The target is a protein of the nuclear transport factor 2 family from Pseudomonadota, and the sequence here may be just one domain of it. Its binding site combines strands, helices and loops, with aromatic and other nonpolar side chains alongside several charged ones.

Target sequence: MPVSQFRTKDRPAQSFDYADFFKRYAKAFEQSLADPSHIPTLRSFFAEHFLGLSFEGTVEAGTNDENFGRMLDEGYAFYKAIGTTAMRVEKVIAQPLHEDHDRIEVFYTAEYRRPGGAQLSIPFSVVYLTQRRADGAKIFAFIAGDEMALYRQYGLVDENGKPT

The starting design is a 75-residue minibinder: MPILYELFVIFSLVFKNPDAEEAYELLRRQIYAGKGIEDLKEEIRRVLSDPEERSKFSEGSIYALERVLRFLERR

Computed backbone of the complex, before any changes:
């Protein structure tokens, strides 16, 4: 009698190279800032449906369609306005959850050029939930920190959230 | 961070309403003008409270803007 509750393709999270995955993701972000023709590559890191969660507990469902691509492009106007020039992955901590699902904490350093030419570097992290598949991994949730509070702290936006 | 959460929610709320073209364009213009979140809240309030301005927006756009404003006011 077959036992069907286990699949031979289920593997520990550490067998998948999440450091490489998120470095490619960060590179796709940087490329998309300069050229929106790279947005389809950035979208390819996401599942067909996914959740955005806030540090305050808000949950919003997204669909990985052309409208998601338009949202990304509109968001890049904001990132350019605060002077974003790079997104560097410093460290990736992967933790298995269940079966093909993992919790990944990614530690980034974002680079900014200020109007006077000064360089600013800001470290932060994001938690992702991923699903490993035959052809790689897909992000199906991201848990956001308070990004606007961080930008206010470093002077990238004013008290109204307007780029300085 | 590769996705600004507030923009993700704002545009997600708009895109759930296929007849919300005016709402989309309002949000888009504000972002390209370099407006902040508080400025966006004020512009939405202006549109919703002024009958002449409100009449320039479809029902879908008004519904979307009301939900966006509710989200922004909770932050």
């Amino acid at each position: 009698m077959p036992v069907s509750q286990f699949r031979t393709k289920d593997r520990p999270a550490q067998s998948f190279d999440y450091a490489d995955f998120f470095k490619r993701y960060a590179k796709a972000f940087e490329q998309s800032l300069a050229d929106p023709s790279h947005i389809p590559t950035l979208r390819s890191f996401f599942a067909e449906h996914f959740l955005g969660l806030s540090f305050e507990g808000t949950v919003e469902a997204g669909t990985n369609d052309e409208n998601f691509g338009r949202m990304l492009d509109e968001g890049y106007a904001f990132y350019k306005a605060i002077g974003t020039t790079a997104m560097r992955v410093e460290k990736v901590i992967a933790q298995p959850l269940h079966e093909d699902h993992d919790r990944i904490e990614v530690f980034y350093t974002a680079e900014y050029r200020r109007p006077g030419g000064a360089q600013l570097s800001i470290p932060f992290s994001v938690v992702y939930l991923t699903q490993r598949r035959a052809d790689g991994a897909k992000i199906f949730a991201f848990i956001a920190g308070d990004e606007m509070a961080l930008y206010r702290q470093y002077g990238l936006v004013d008290e109204n959230g307007k780029p300085t | 961070m590769p996705i600004l959460y507030e923009l993700f929610v704002i545009f997600s709320l708009v895109f759930k309403n296929p007849d919300a073209e005016e709402a989309y364009e309002l949000l888009r213009r504000q972002i390209y003008a370099g407006k902040g979140i508080e400025d966006l809240k004020e512009e939405i309030r202006r549109v919703l409270s002024d009958p002449e301005e409100r009449s320039k927006f479809s029902e879908g756009s008004i519904y979307a803007l009301e939900r966006v404003l509710r989200f922004l006011e909770r932050r």

All structures and binding effects described here are computed, and none has been measured. Each design makes one edit to the binder and is compared with the best design so far, initially the starting one.

## Position 34

What does Gly34→Arg do? The design ranks far worse. This loop glycine only grazes the target's Lys162 and Pro163, and with arginine the binder has no reliable predicted placement. A bulky positive side chain may sit badly near that lysine, or the loop may need glycine's flexibility.

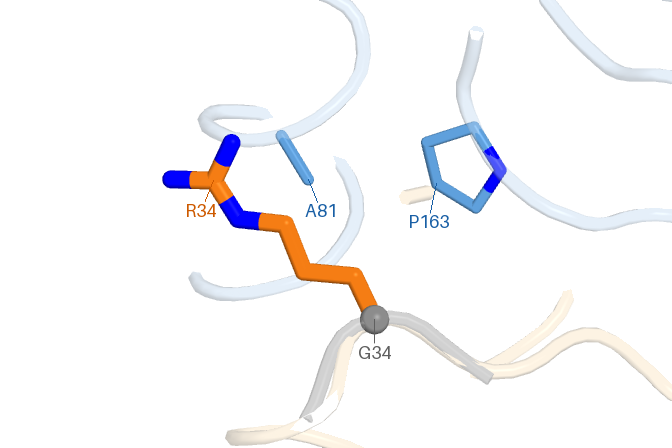
Gly34→Arg overlaid on the earlier pose near target Ala81 and Pro163, with the old side chain gray, the new one orange and target residues blue. Each close-up shows one of several predicted models, with close polar atoms joined by dashes; a bond that most other predictions lack is treated as absent in the text.

## Position 5

How does Tyr5→Arg fare? It is predicted to destabilize the complex greatly. From the first helix, the tyrosine rests against the target's Gly52, Leu53, Ser54 and Ala144 and hydrogen-bonds to the backbone of Thr58. The variant's pose is uncertain, but burying a charge on this uncharged patch is probably costly.

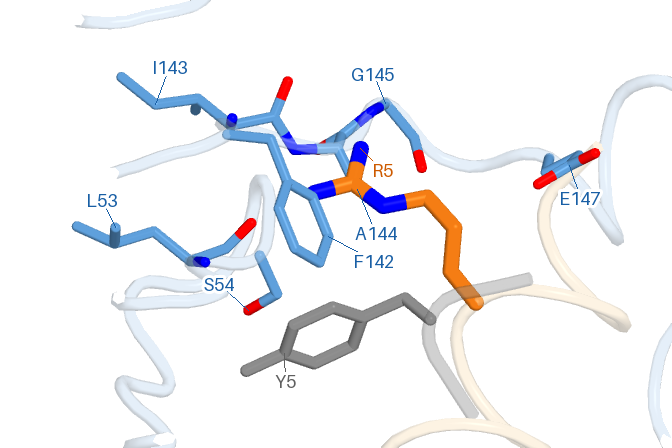
Tyr5→Arg overlaid on the earlier pose, with target Leu53, Ser54, Phe142 and Ala144.

## Position 15

What comes of Phe15→Tyr? The ranking falls sharply. This first-helix ring lies against the target's Asn67 and Arg70. Tyrosine adds only a hydroxyl, which might lack room or a partner, though no dependable pose emerges to test that idea.

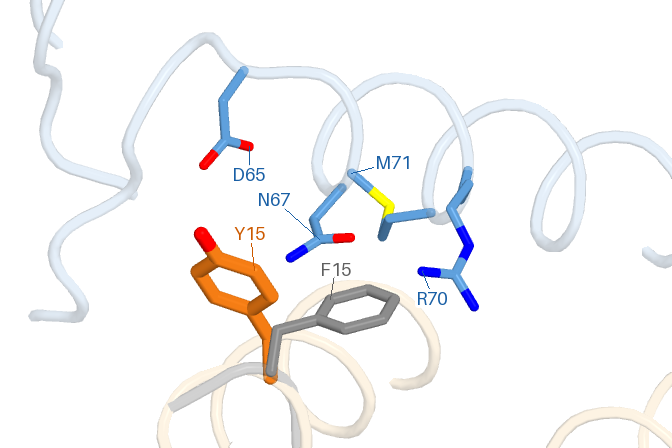
Phe15→Tyr overlaid on the earlier pose, with target Asn67, Arg70 and Met71.

## Position 3

What is the effect of Ile3→Gly? The prediction is a much less stable complex, with no clear binding arrangement. In the binder's opening loop, isoleucine nestles among the target's Phe46, Phe68, Leu72 and Phe142. Glycine has no side chain to offer this oily cluster, and it probably loosens the loop too.

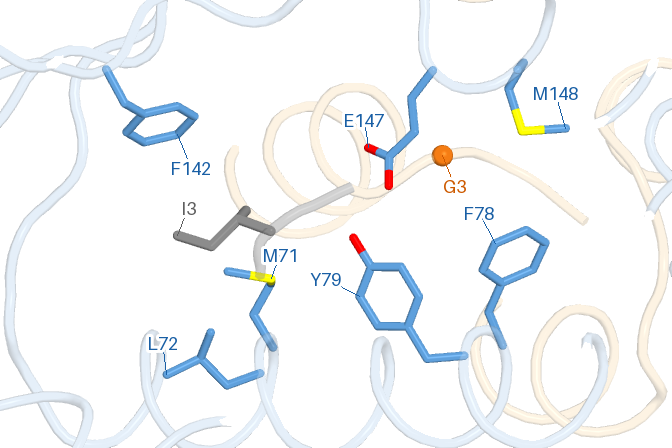
Ile3→Gly overlaid on the earlier pose, with target Met71, Leu72 and Phe142.

## Position 5 again

How does Tyr5→Leu compare? It ranks about the same, and tyrosine stays. Leucine covers the same target residues, Gly52, Leu53, Ser54 and Ala144, without the hydrogen bond to Thr58. Set beside the arginine result, this suggests that uncharged bulk matters more here than the hydroxyl.

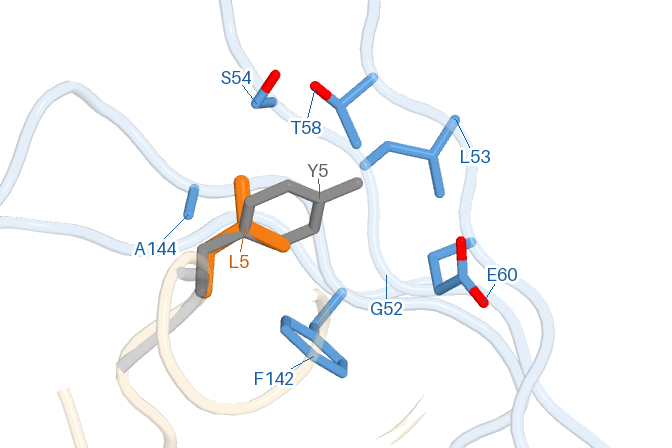
Tyr5→Leu, with target Gly52, Leu53, Ser54, Thr58 and Ala144.

## Position 28

What happens with Arg28→Leu? A large destabilization is predicted. The arginine reaches from the second helix to lie against the target's Glu74. Leucine's contacts cannot be read with confidence, but removing a positive charge beside that acid is a plausible cause.

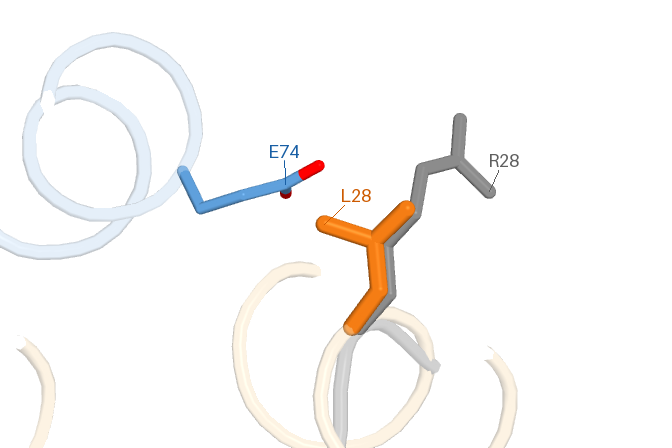
Arg28→Leu overlaid on the earlier pose, with target Glu74.

## Position 2

Where does Pro2→Glu rank? Far below the best design so far, and without a trustworthy pose. The proline sits in the opening loop against the target's Tyr25. Glutamate swaps a rigid, nonpolar ring for a flexible, charged chain, which likely suits that aromatic neighbor less well.

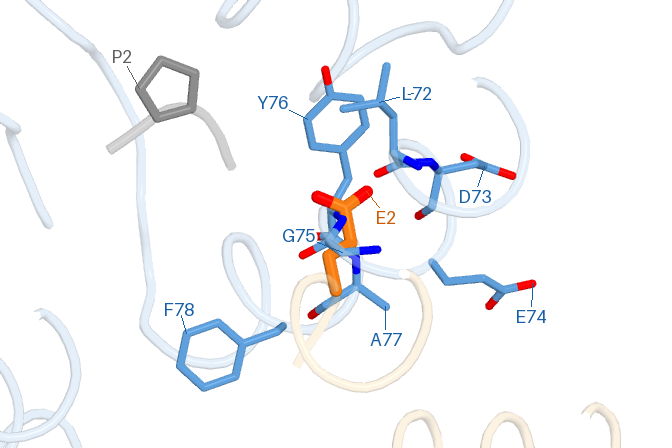
Pro2→Glu overlaid on the earlier pose, with target Leu72 through Phe78.

## Position 6

What does Glu6→Asp change? The design ranks much worse, and its placement becomes uncertain. The glutamate only brushes the target's Met148, so contacts hardly explain the drop. Aspartate is generally less comfortable in helices and may unsettle the start of the first one.

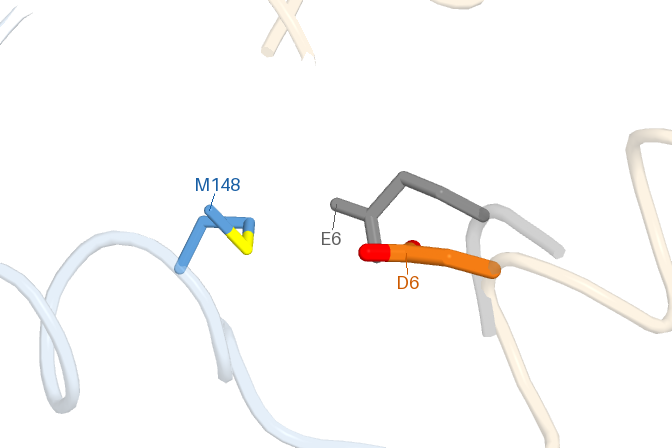
Glu6→Asp, with target Met148.

## Position 75

How does the complex respond to Arg75→Gln? It is predicted to be strongly destabilized. The binder's last residue forms a salt bridge with the target's Glu56. Neutral glutamine cannot supply that charge pairing, a possible reason why no convincing pose is found.

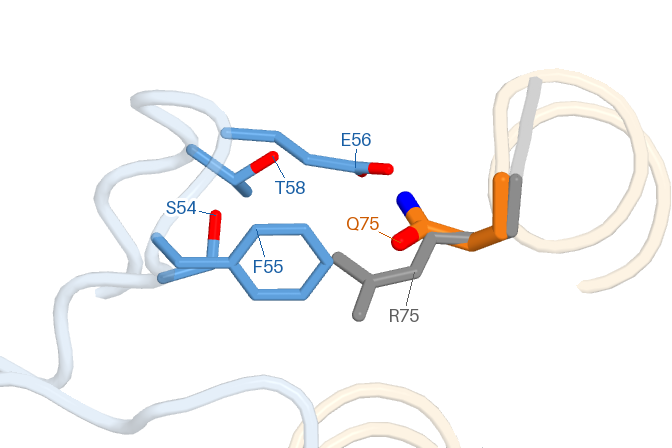
Arg75→Gln overlaid on the earlier pose, with target Ser54, Phe55, Glu56 and Thr58.

## Position 11

What follows from Phe11→Leu? The design drops a long way in rank. This first-helix phenylalanine leans on the target's Met71 and Glu74. Leucine is also nonpolar but lacks the broad, flat face, which may matter, although its own contacts remain unresolved.

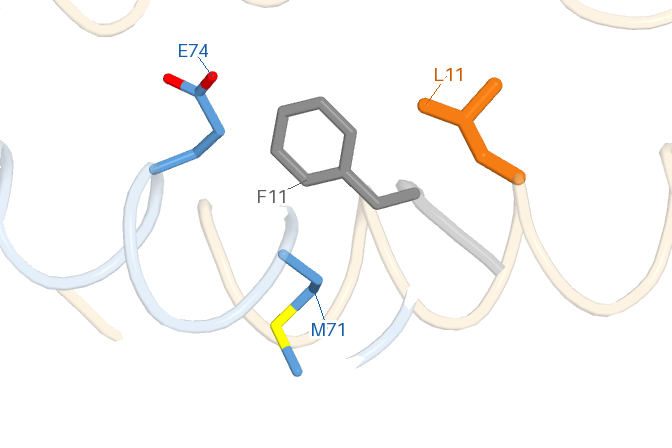
Phe11→Leu overlaid on the earlier pose, with target Met71 and Glu74.

## Position 39

How does Asp39→Glu turn out? It ranks far worse, with no secure placement on the target. The aspartate, in the third helix, makes only glancing contact with the target's Lys162. The edit keeps the charge and adds one carbon, and the contacts do not explain so large an effect.

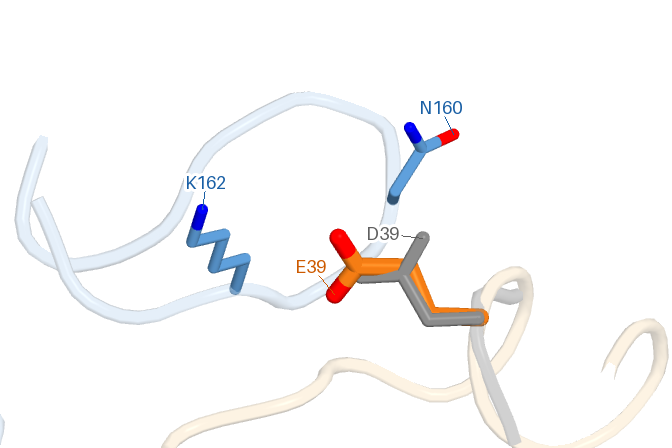
Asp39→Glu overlaid on the earlier pose, with target Asn160 and Lys162.

## Position 16

What about Lys16→Asn? This edit is predicted to destabilize the complex severely, leaving the pose in doubt. The lysine forms a salt bridge from the first helix to the target's Glu60. Asparagine is shorter and neutral, so it presumably cannot replace that link.

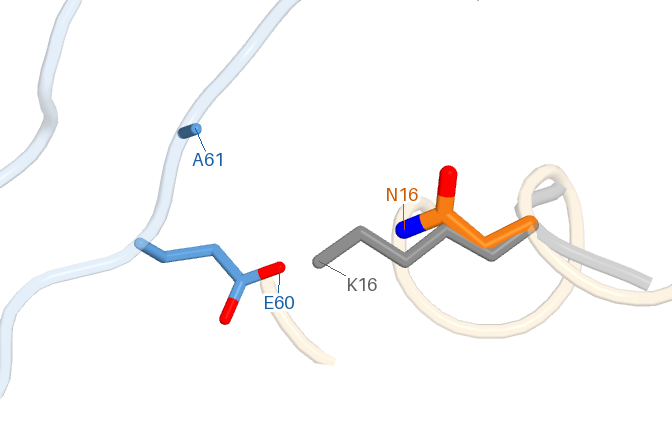
Lys16→Asn overlaid on the earlier pose, with target Glu60 and Ala61.

## Position 11 again

How does Phe11→Val do? It ranks much worse and, like leucine, yields no reliable pose. Valine would cover even less of the target's Met71 and Glu74, and its branching near the backbone is unfavorable in a helix. Both results suggest that being nonpolar is not enough here.

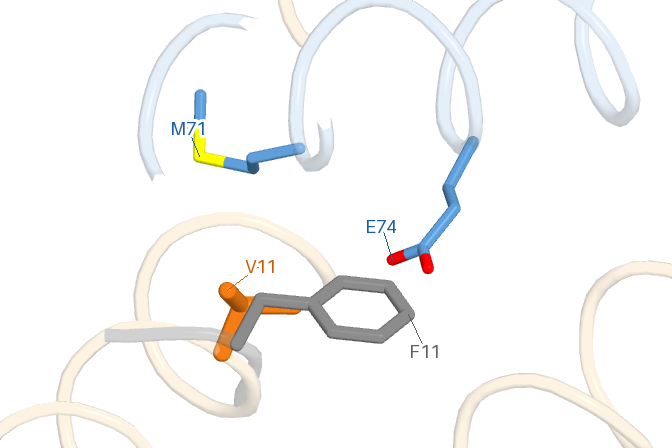
Phe11→Val, with target Met71 and Glu74.

## Position 4

What does Leu4→Pro bring? It is predicted to stabilize the complex, and it becomes the best design so far. Leucine, just before the first helix, touched the target's Phe78, Glu147 and Met148 and made a backbone hydrogen bond to Tyr79. Proline gives up that bond and settles against the target's Gly75, Phe78 and Tyr79.

Its neighbors shift too. The binder's Pro2 picks up the target's Phe142, Ile3 trades the target's Phe68 and Phe142 for Gly75, and the backbone of Tyr5 bonds to the target's Glu147. Farther away, the binder's Tyr32 stops resting on the target's Glu74. Proline's rigid ring may hold the opening loop in a shape that fits the site.

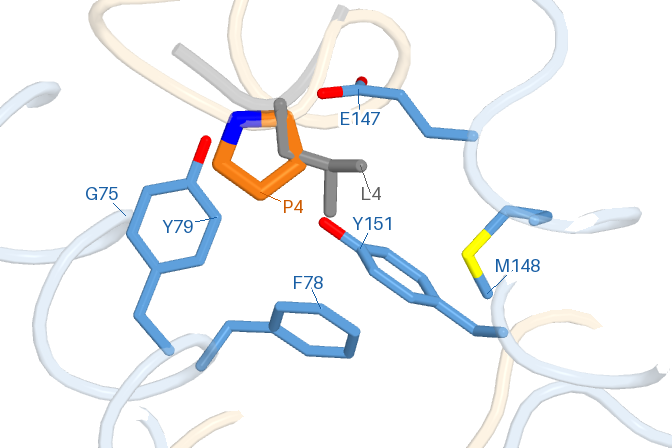
Leu4→Pro, with target Gly75, Phe78, Tyr79, Glu147 and Met148.

## Position 31

With Pro4 in place, what does Ile31→Val do? The ranking plunges, and the pose is no longer dependable. This second-helix isoleucine only skims the target's Glu74, Ala77 and Phe78. Losing one carbon might disturb the binder's own packing, but such light contacts leave the cause unclear.

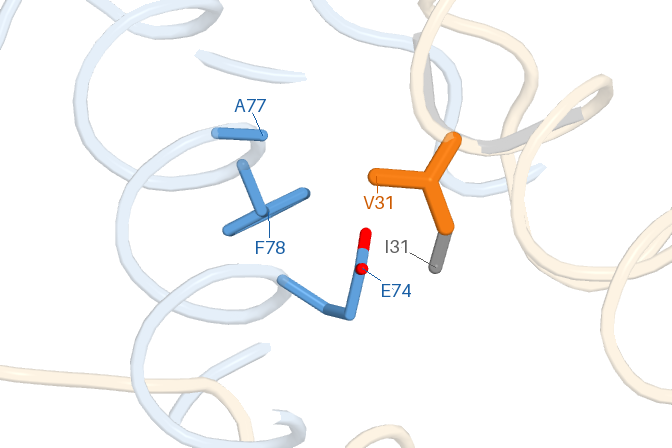
Ile31→Val overlaid on the earlier pose, with target Glu74, Ala77 and Phe78.

## Position 27

What is the result of Leu27→Ile? The design ranks better, and the edit is carried forward with Pro4. Neither side chain at this second-helix position touches the target consistently, and the only interface change is that the binder's Leu7 loses the target's Phe78. The contacts do not account for the gain, which might come from packing within the binder.

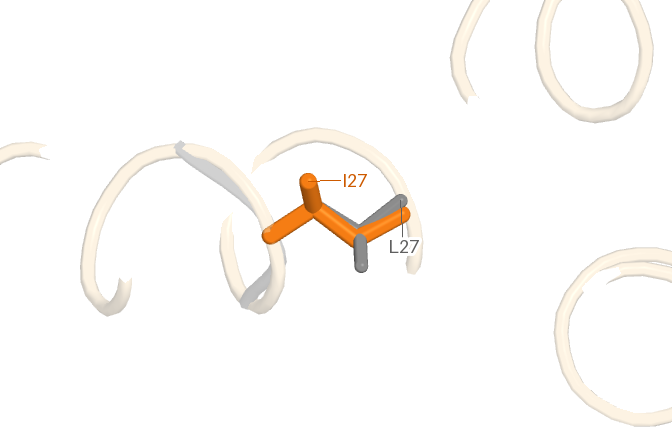
Leu27→Ile, with no target residue close enough to be drawn.

## Position 21

How does Glu21→Asp affect the complex? The prediction is a major destabilization, with no well-defined pose. From the second helix, the glutamate forms a salt bridge with the target's Arg70. Aspartate has the same charge but may be too short to reach.

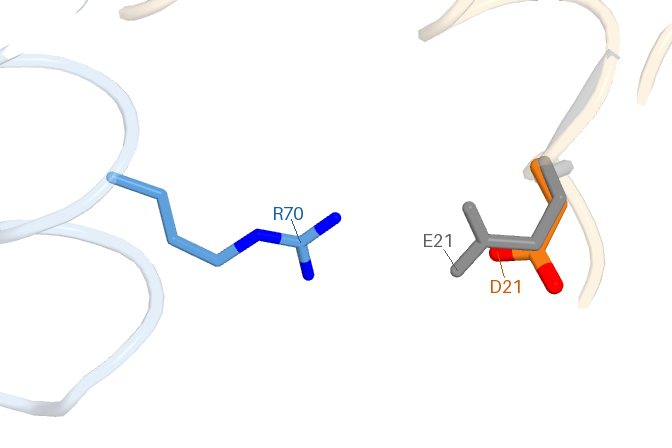
Glu21→Asp overlaid on the earlier pose, with target Arg70.

## Another edit at position 11

Where does Phe11→Arg land? It ranks far worse than the best design so far. Arginine keeps phenylalanine's contact with the target's Met71, forms a salt bridge with Glu74 and hydrogen-bonds to the backbone of Asn67. However, it also comes close to the target's positive Arg70, and the opening loop rearranges, with the binder's Pro2 leaving the target's Phe46 and Phe142 for Tyr25.

Repulsion may contribute, but uncharged leucine and valine also fared badly. The loss all three share is the aromatic ring.

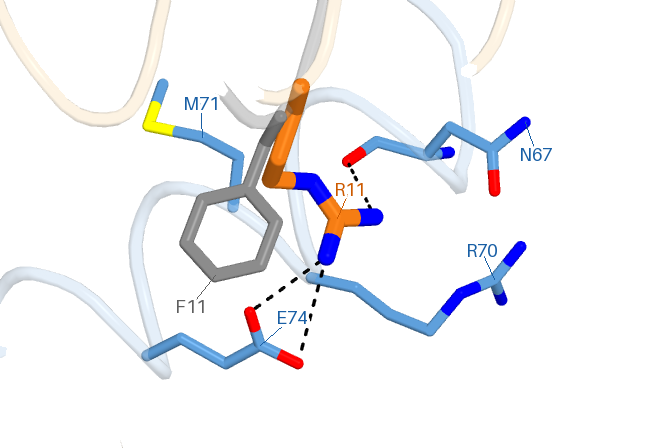
Phe11→Arg, with target Asn67, Arg70, Met71 and Glu74.

## Position 32

What happens with Tyr32→Arg? The edit is predicted to stabilize the complex and is kept. By this stage the second-helix tyrosine rests only on the target's Ala77. Arginine preserves that contact and adds salt bridges to the target's Asp73 and Glu74, so matching this acidic pair is the likely benefit. Elsewhere, the binder's Leu7 regains the target's Phe78, while Met1 loses the target's Ala144.

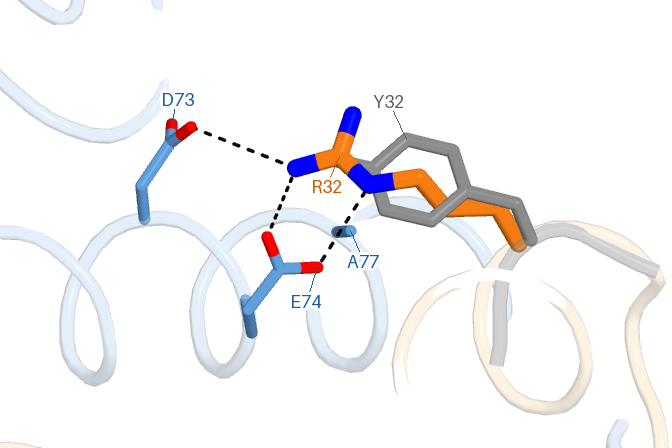
Tyr32→Arg, with target Asp73, Glu74 and Ala77.

## The resulting binder

The best design overall carries Leu4→Pro/Leu27→Ile/Tyr32→Arg. It ranks far better than the start, and its interface is predicted with confidence.

Final sequence: MPIPYELFVIFSLVFKNPDAEEAYELIRRQIRAGKGIEDLKEEIRRVLSDPEERSKFSEGSIYALERVLRFLERR

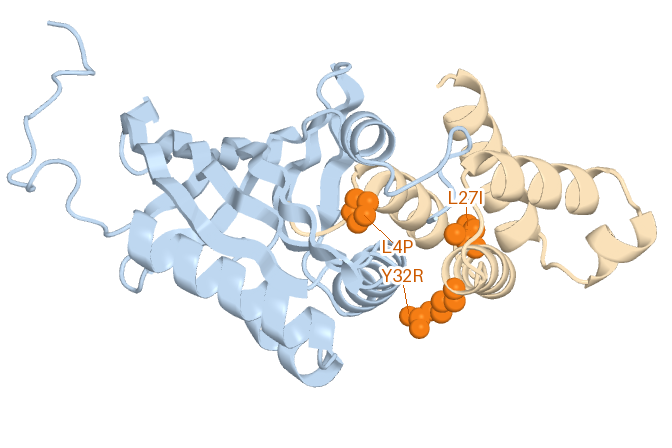
The whole final complex, with the target pale blue, the binder pale orange and the side chains that differ from the start as orange spheres.

## What this target wants

The predictions favor a compact, nonpolar opening loop, with the binder's Pro2, Ile3 and Pro4 against the target's Phe46, Leu72, Phe78, Tyr79 and Phe142. On the first helix, they favor a large uncharged residue at position 5, either tyrosine or leucine, and phenylalanine at 11 and 15 beside the target's Met71. The binder's Phe8 also packs broadly, though it was never varied.

Around this core, the predictions favor long side chains of complementary charge. The binder's Lys16 pairs with the target's Glu60, Glu21 with its Arg70, and Arg75 with its Glu56. The binder's Arg28 and Arg32 both meet the target's Glu74, and Arg32 also reaches Asp73. Away from the interface, isoleucine is preferred to leucine at binder position 27.

The edits to avoid, by these predictions, put charge at binder positions 2, 5 or 11, shrink the side chains at 3 or 11, add a hydroxyl at 15, or shorten or neutralize a salt-bridge partner. The binder's Glu6, Ile31, Gly34 and Asp39 are also best kept, since even these lightly contacting positions were sensitive to the edits tried.